# Designing a minibinder against a GmrSD domain protein

The target is a GmrSD restriction endonucleases C-terminal domain-containing protein.

Target sequence: MLAQLKVARPLSMRGYSHRRFQPRWAHHRGKCDAREVVLARSGRGVRRNAACQPVRGVWYSPYDGRVLKSVKQIDVDHVVPLAYAWRSGASRWSQARRRAFANDLNRPELVAVSHSANIAKGGQGPQSWRPSRRSHWCRYATSWITVKHHYRLFVTRGEKVALGNMLRTCRRQ

Starting binder: MMTLSDIVRRIRRNPRLRRAFERFLDNIPEDENVFVAFLRFLRKHRRELGDAYRPGRDFIREYFE

Backbone model:
Amino acid sequence: MLAQLKVARPLSMRGYSHRRFQPRWAHHRGKCDAREVVLARSGRGVRRNAACQPVRGVWYSPYDGRVLKSVKQIDVDHVVPLAYAWRSGASRWSQARRRAFANDLNRPELVAVSHSANIAKGGQGPQSWRPSRRSHWCRYATSWITVKHHYRLFVTRGEKVALGNMLRTCRRQ
Amino acid sequence: MMTLSDIVRRIRRNPRLRRAFERFLDNIPEDENVFVAFLRFLRKHRRELGDAYRPGRDFIREYFE
């Protein structure tokens, strides 16, 4: 799958803003938005109120290993950041396709993580940042590759090298 | 050149900033984007952050605002 990703130089940041992806969480059929769905399916013992809001549960932040017991401690991270996707080809997409990307519940793009891990990642690619937990590198790299493959986004050479390096941890720990 | 990772690392190496940062992490409003909140933290502590302030501000403005 990694070998199938096209290698290219990053596109311009011209025209980028969060609004181009409409980062407000989109509602799916029913009442819940994408953040609420991710929180409900990724936690243990999750209970929701009538408005789909999780009010109880335990979450594990895979980027740094923190155990989180309140949704107030949790971000839903875009594994491939929006600005990163923009430079990888999403600048050429329709608004509808960018919104689908930002709210995708079927690819491993949306993950519940601690605030501190999300801040430290800061929209960086795998050549510049990776989870502090080496045991998560395989899943992080395969998630990144799966998302880019599905959306036909390209990678830079350095990004591809970094992803390949992280994939070495798959089943060899 | 200085990434948000570098800035967080500097914050955590300074005991006063570290304590302030841990309080910040516990008090982020539920409906606010974490990077917007972090920009406020950087502004509040800009003198102590010194040369880390502007790279953090500029990165957040470009990528998350």

All structures and binding effects described here come from computer modelling, not from measurement.

## Binder helices 1, 2 and 4

Q: In the starting binder, R12 lies near the target's like-charged R66, and F21 rests against the target's I119. What does R12→Q + F21→H do in round 1?

A: Predicted affinity is lower, so the starting design remains the reference, the best design so far. Q12 finds no stable partner, H21 only grazes I119, and binder S5 loses its backbone hydrogen bond to target A120. Lost hydrophobic packing may outweigh any relief of charge repulsion.

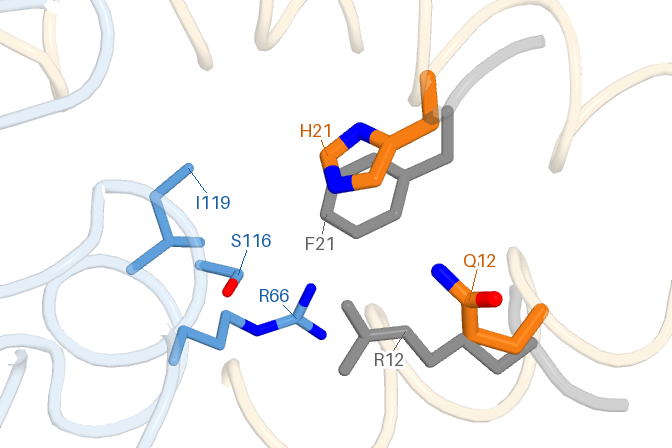
R12→Q + F21→H near target R66, S116 and I119, with old side chains in gray, new ones in orange and target residues in blue. Only one of the repeated predictions is pictured each time, with dashes for its possible hydrogen bonds; the discussion ignores those that don't recur across predictions.

Q: Binder Y63 touches target M13 and A83, and its backbone hydrogen-bonds to target Y16. How does Y63→W fare in round 2?

A: It is strongly disfavored by the calculation and is dropped. The binder adopts a different pose, with W63 lying against Y16. The larger ring probably cannot fit the original site.

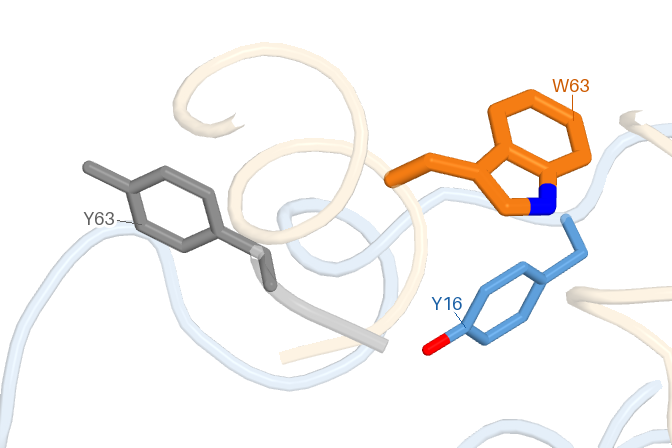
Y63→W beside target Y16, with the old binder overlaid on the variant's pose.

## Binder helices 3 and 1

Q: Round 3 tries V34→T, where the valine contacts target D75, H115 and I119. What follows?

A: This is a predicted gain and becomes the reference. T34 hydrogen-bonds to D75 and H115 while still touching I119, although binder L4 leaves target G122. Threonine has much the same shape as valine, and its hydroxyl likely satisfies polar neighbors that a methyl group cannot.

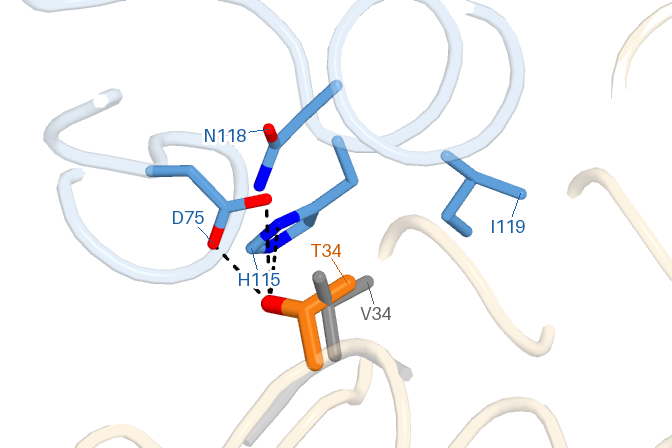
V34→T among target D75, H115, N118 and I119.

Q: Binder S5 hydrogen-bonds to target Q124 and the A120 backbone, and T34 to target D75 and H115. What comes of S5→A + T34→V in round 4?

A: The variant is a poorer predicted binder and is set aside. A5 packs against A120 and forms a backbone hydrogen bond with it, and binder L4 also reaches A120. V34 offers only packing, so given round 3, the missing hydroxyl is the likely cost.

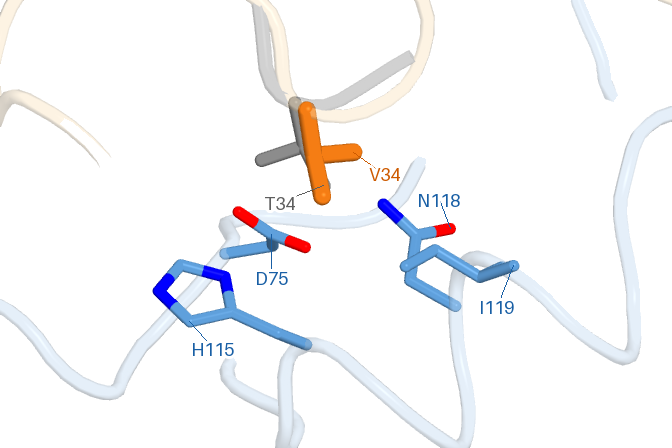
T34→V among target D75, H115, N118 and I119.

Q: Round 5 tries S5→A + F35→H. S5 has the same partners as before, and F35 lies against target N118, I119 and G122. How does this pair do?

A: The calculation favors it, and both substitutions enter the reference. A5 and L4 again settle on A120. H35 keeps the phenylalanine's contacts and adds a hydrogen bond to the N118 backbone. A compact polar ring seems suited to this exposed backbone, though neither substitution is tested alone.

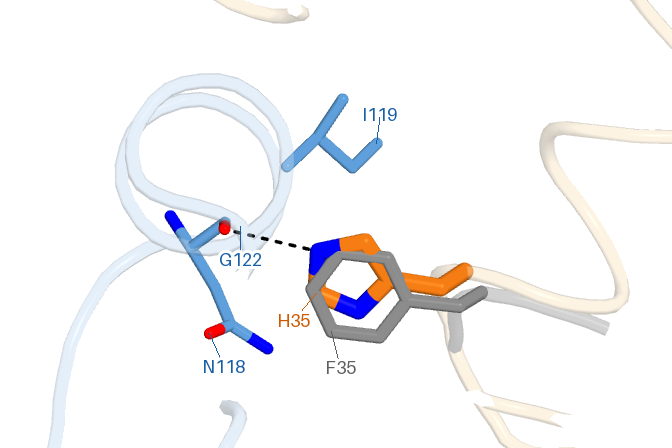
F35→H beside target N118, I119 and G122.

## The face against target residues 115–122 and its flanks

Q: Binder L25 covers target H115 and S116, while E62 touches target M13. What is the effect of L25→V + E62→L in round 6?

A: The result is a predicted loss, and the reference stands. Both new residues keep the same partners, so the contacts do not explain it.

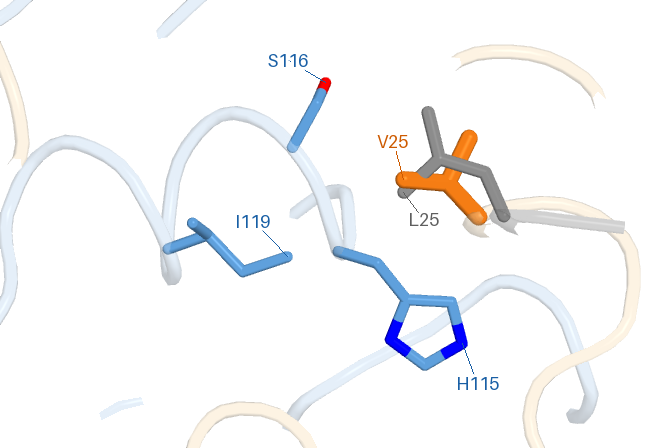
L25→V near target H115, S116 and I119.

Q: Binder H35 hydrogen-bonds to the target's N118 backbone and also touches I119 and G122. What does H35→R do in round 7?

A: It is computed to be very unfavorable and is discarded. The model cannot place the binder reliably. A long, charged side chain may be unable to replace a ring held so close to the target's backbone.

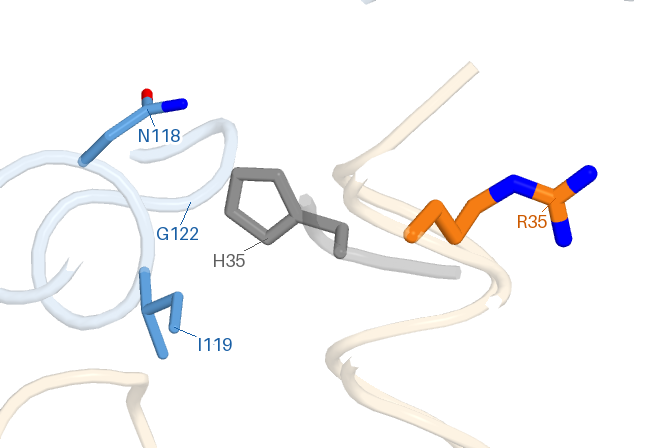
H35→R overlaid on the reference pose, with target N118, I119 and G122.

Q: Round 8 makes A5→E + L25→E. A5 packs and hydrogen-bonds with target A120, and L25 lies on target H115 and S116. What happens?

A: Predicted affinity falls, and neither is kept. E25 hydrogen-bonds to S116 but leaves H115, while E5 touches A120 and target W129 without the backbone bond. Binder L4 gains target I119, and binder T3 loses target Q124. The new bonds may not repay the cost of partly burying charges.

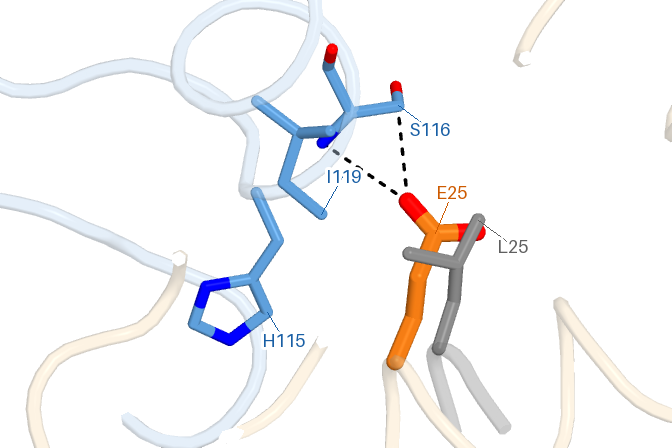
L25→E near target H115, S116 and I119.

Q: Binder R12 sits near target R66, and Y63 contacts target M13, Y16 and A83. How does R12→A + Y63→V fare in round 9?

A: It is a large predicted loss and is not carried forward. A12 has no lasting contact, and V63 merely brushes target G122 and G123. The pose shifts, costing binder T3 its contact with Q124, L4 its packing on A120 and A5 its backbone bond. As in round 2, losing the anchor at Y16 and A83 may be responsible.

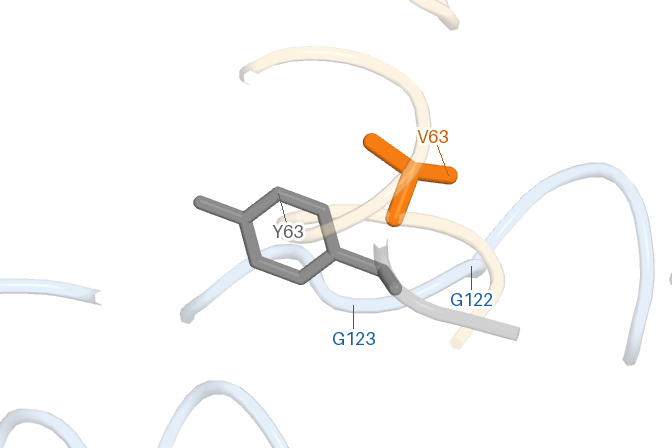
Y63→V near target G122 and G123, with the old binder overlaid on the variant's pose.

Q: Binder F21 now touches target S116 and I119, and L25 touches target H115 and S116. What does round 10's F21→Y + L25→P bring?

A: The variant is a much poorer predicted binder and is dropped. No dependable pose emerges. Proline probably disrupts helix 2, although the added hydroxyl at position 21 could also contribute.

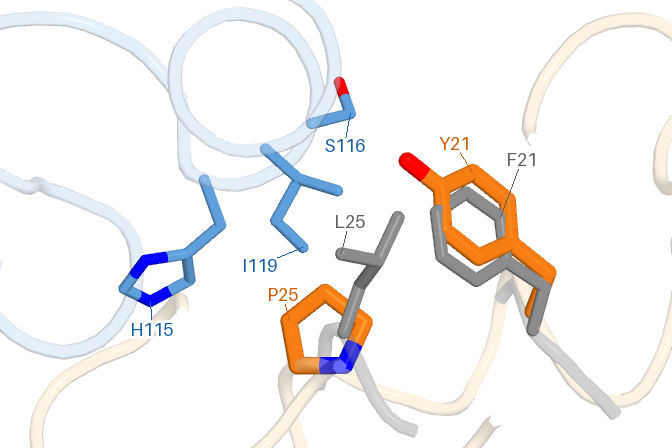
F21→Y + L25→P overlaid on the reference pose, with target H115, S116 and I119.

Q: Round 11 combines R12→Q + F38→Y, changing the arginine near target R66 and a ring that rests on target I119. What is the outcome?

A: The calculation strongly disfavors it, leaving the reference unchanged. The binder docks differently, with Y38 on target M13 and Q12 unengaged. The site beside I119 may have no room or partner for a hydroxyl.

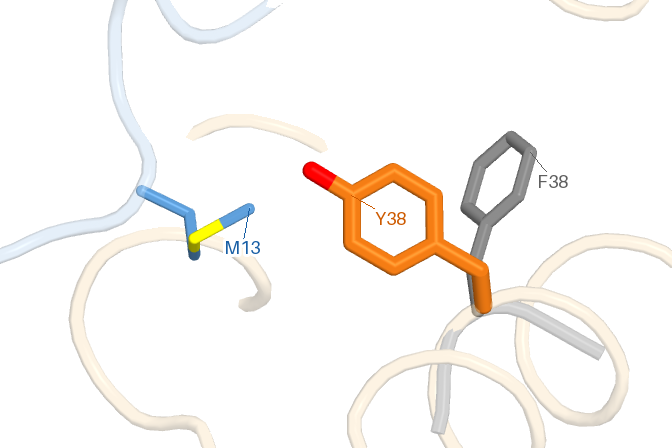
F38→Y beside target M13, with the old binder overlaid on the variant's pose.

Q: Binder I28 touches target H115, and F64 lies over target G122. How does I28→H + F64→S do in round 12?

A: Predicted affinity is far lower, so the pair is rejected. H28 gains a hydrogen bond to H115, but S64 only skims target S17. Binder R61 and E62 pick up target M13 and A83, respectively, while T3 and A5 lose their partners. Removing the ring from G122 plausibly loosens that side of the interface.

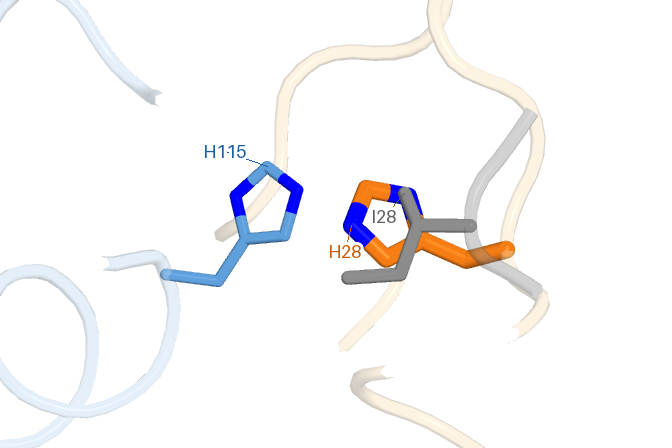
I28→H beside target H115.

Q: Binder H35 contacts target N118, I119 and G122, and F38 also leans on I119. What about H35→Y + F38→T in round 13?

A: A large predicted loss rules it out. The binder's placement becomes uncertain. Enlarging one side chain and shrinking its neighbor likely spoils the fit around I119.

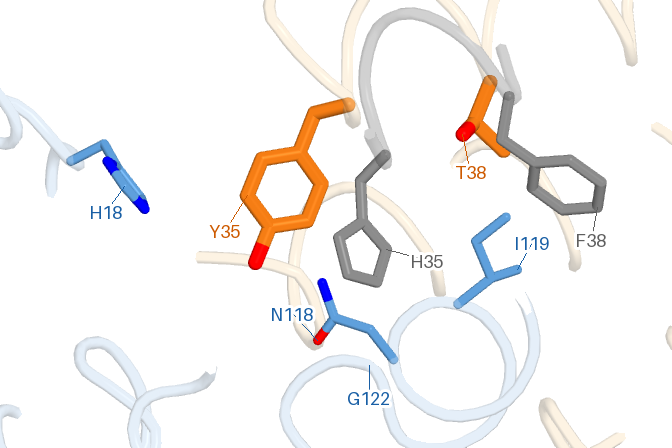
H35→Y + F38→T overlaid on the reference pose, with target H18, N118, I119 and G122.

Q: Round 14 tries F24→Q + I28→L. F24 makes only slight contact with target I119, and I28 touches target H115. What results?

A: The pair is computed to be highly unfavorable and is not kept. L28 still touches H115, Q24 has no steady partner, and binder F59 replaces T3 against target Q124. These small changes explain little, though F24 may support the binder's own core.

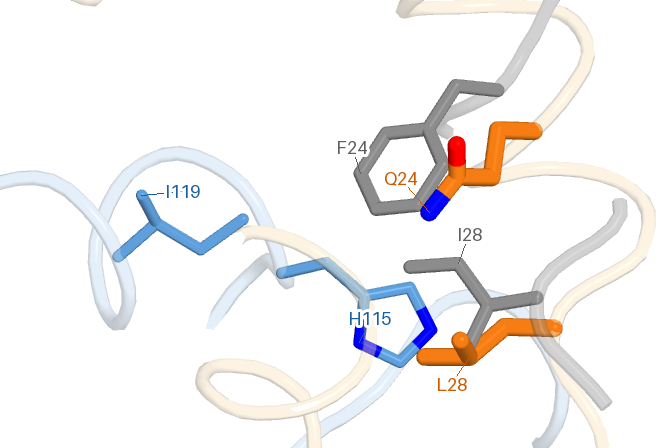
F24→Q + I28→L near target H115 and I119.

## The rim and binder helices 2–4

Q: Binder R12 is close to target R66, and loop residue N33 grazes target H18. What does R12→V + N33→G do in round 15?

A: It is a poorer predicted binder, and the reference holds. Neither new residue engages the target, and binder T34 loses its bond to target H115. Glycine may make the loop before helix 3 too flexible.

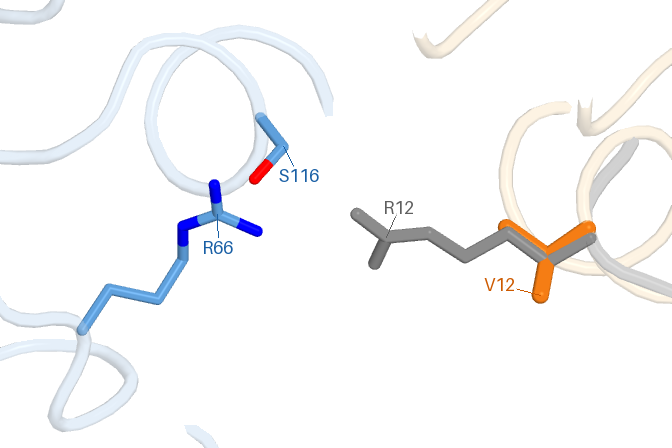
R12→V near target R66 and S116.

Q: Round 16 makes N33→D + F59→I. N33 lightly touches target H18, and F59 lies against target G122 and G123. How does it fare?

A: Predicted affinity is higher, and this becomes the reference. Neither D33 nor I59 holds a steady target contact, so the contacts leave the gain unexplained. Aspartate might stabilize the start of helix 3 or complement this arginine-rich target.

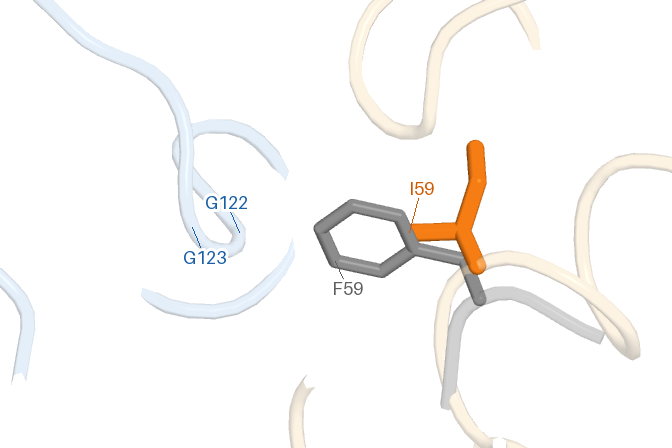
F59→I near target G122 and G123.

Q: Binder L25 covers target H115 and S116, while Y63 touches target M13 and A83 and hydrogen-bonds to Y16. What follows from L25→M + Y63→E in round 17?

A: The pair is favored by the calculation, and both join the reference. M25 keeps leucine's partners. E63 gives up M13 but retains A83 and the backbone bond to Y16, and adds a hydrogen bond to the target's G123 backbone. Binder T34 loses its bond to H115. Unlike tryptophan or valine, glutamate preserves the anchor and extends it, which may account for the gain.

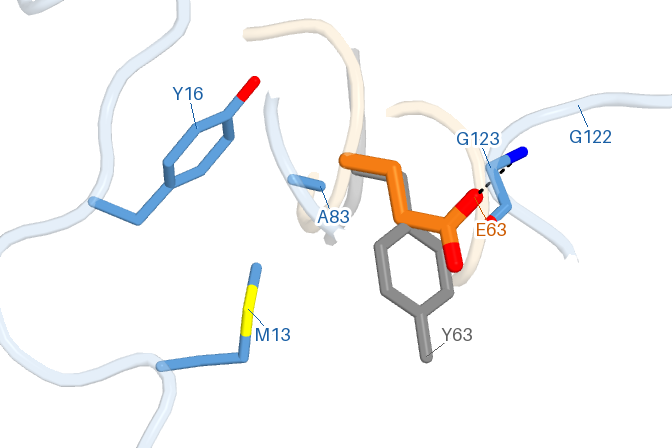
Y63→E among target M13, Y16, A83, G122 and G123.

Q: Binder F38 rests on target I119. What does F38→E do in round 18?

A: It produces a large predicted loss and is dropped. The model finds no convincing pose. Together with rounds 11 and 13, this suggests that I119 needs a large, nonpolar partner here.

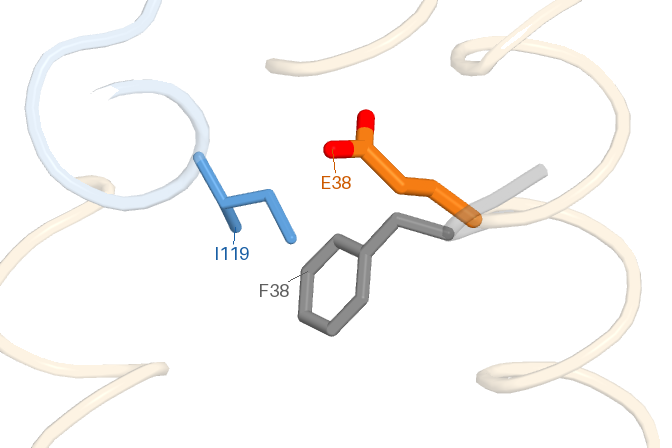
F38→E overlaid on the reference pose, with target I119.

Q: Binder R12, still near target R66, now hydrogen-bonds to target S116, and M25 lies on H115 and S116. How does R12→E + M25→L do in round 19?

A: Predicted affinity is essentially unchanged, so the reference stays. E12 scarcely reaches R66, and L25 keeps the same partners. Unless the two effects cancel, leucine and methionine are interchangeable here, which points toward E63 as the source of round 17's gain.

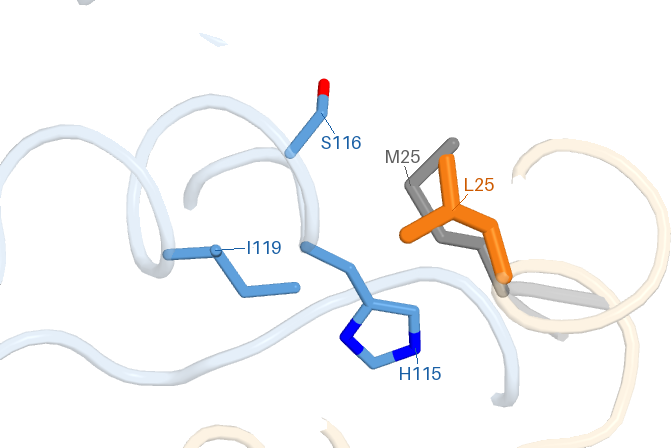
M25→L near target H115, S116 and I119.

## The assembled interface

The best design is that of round 17, a far better predicted binder than the start, with a confidently modelled interface. It carries S5→A + L25→M + N33→D + V34→T + F35→H + F59→I + Y63→E.

Final binder: MMTLADIVRRIRRNPRLRRAFERFMDNIPEDEDTHVAFLRFLRKHRRELGDAYRPGRDIIREEFE

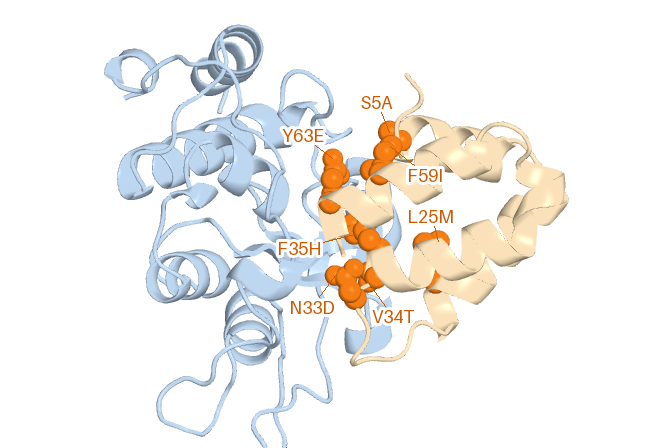
The final complex, with the target in pale blue, the binder in pale orange and side chains that differ from the start as orange spheres.

The predictions favor a nonpolar surface around the target's residues 115–122. Binder F21 and F38 meet I119, F64 covers G122, a small A5 fits against A120, and methionine or leucine at position 25 joins I28 over H115.

They also favor polar groups that fit closely and have a partner: T34 for target D75, H35 for the target's N118 and I119 backbone, and E63 for the G123 backbone, with its own backbone still bonded to target Y16. D33 and I59 are favored as a pair without steady target contacts, and no variant that removes R12's charge brings a predicted gain.

The calculations argue against arginine at binder position 35, tryptophan at 63 and a charge at 38. On the weaker evidence of paired substitutions, they also disfavor proline in helix 2, valine at 63, and smaller or more polar replacements for F21, F24, F38 and F64.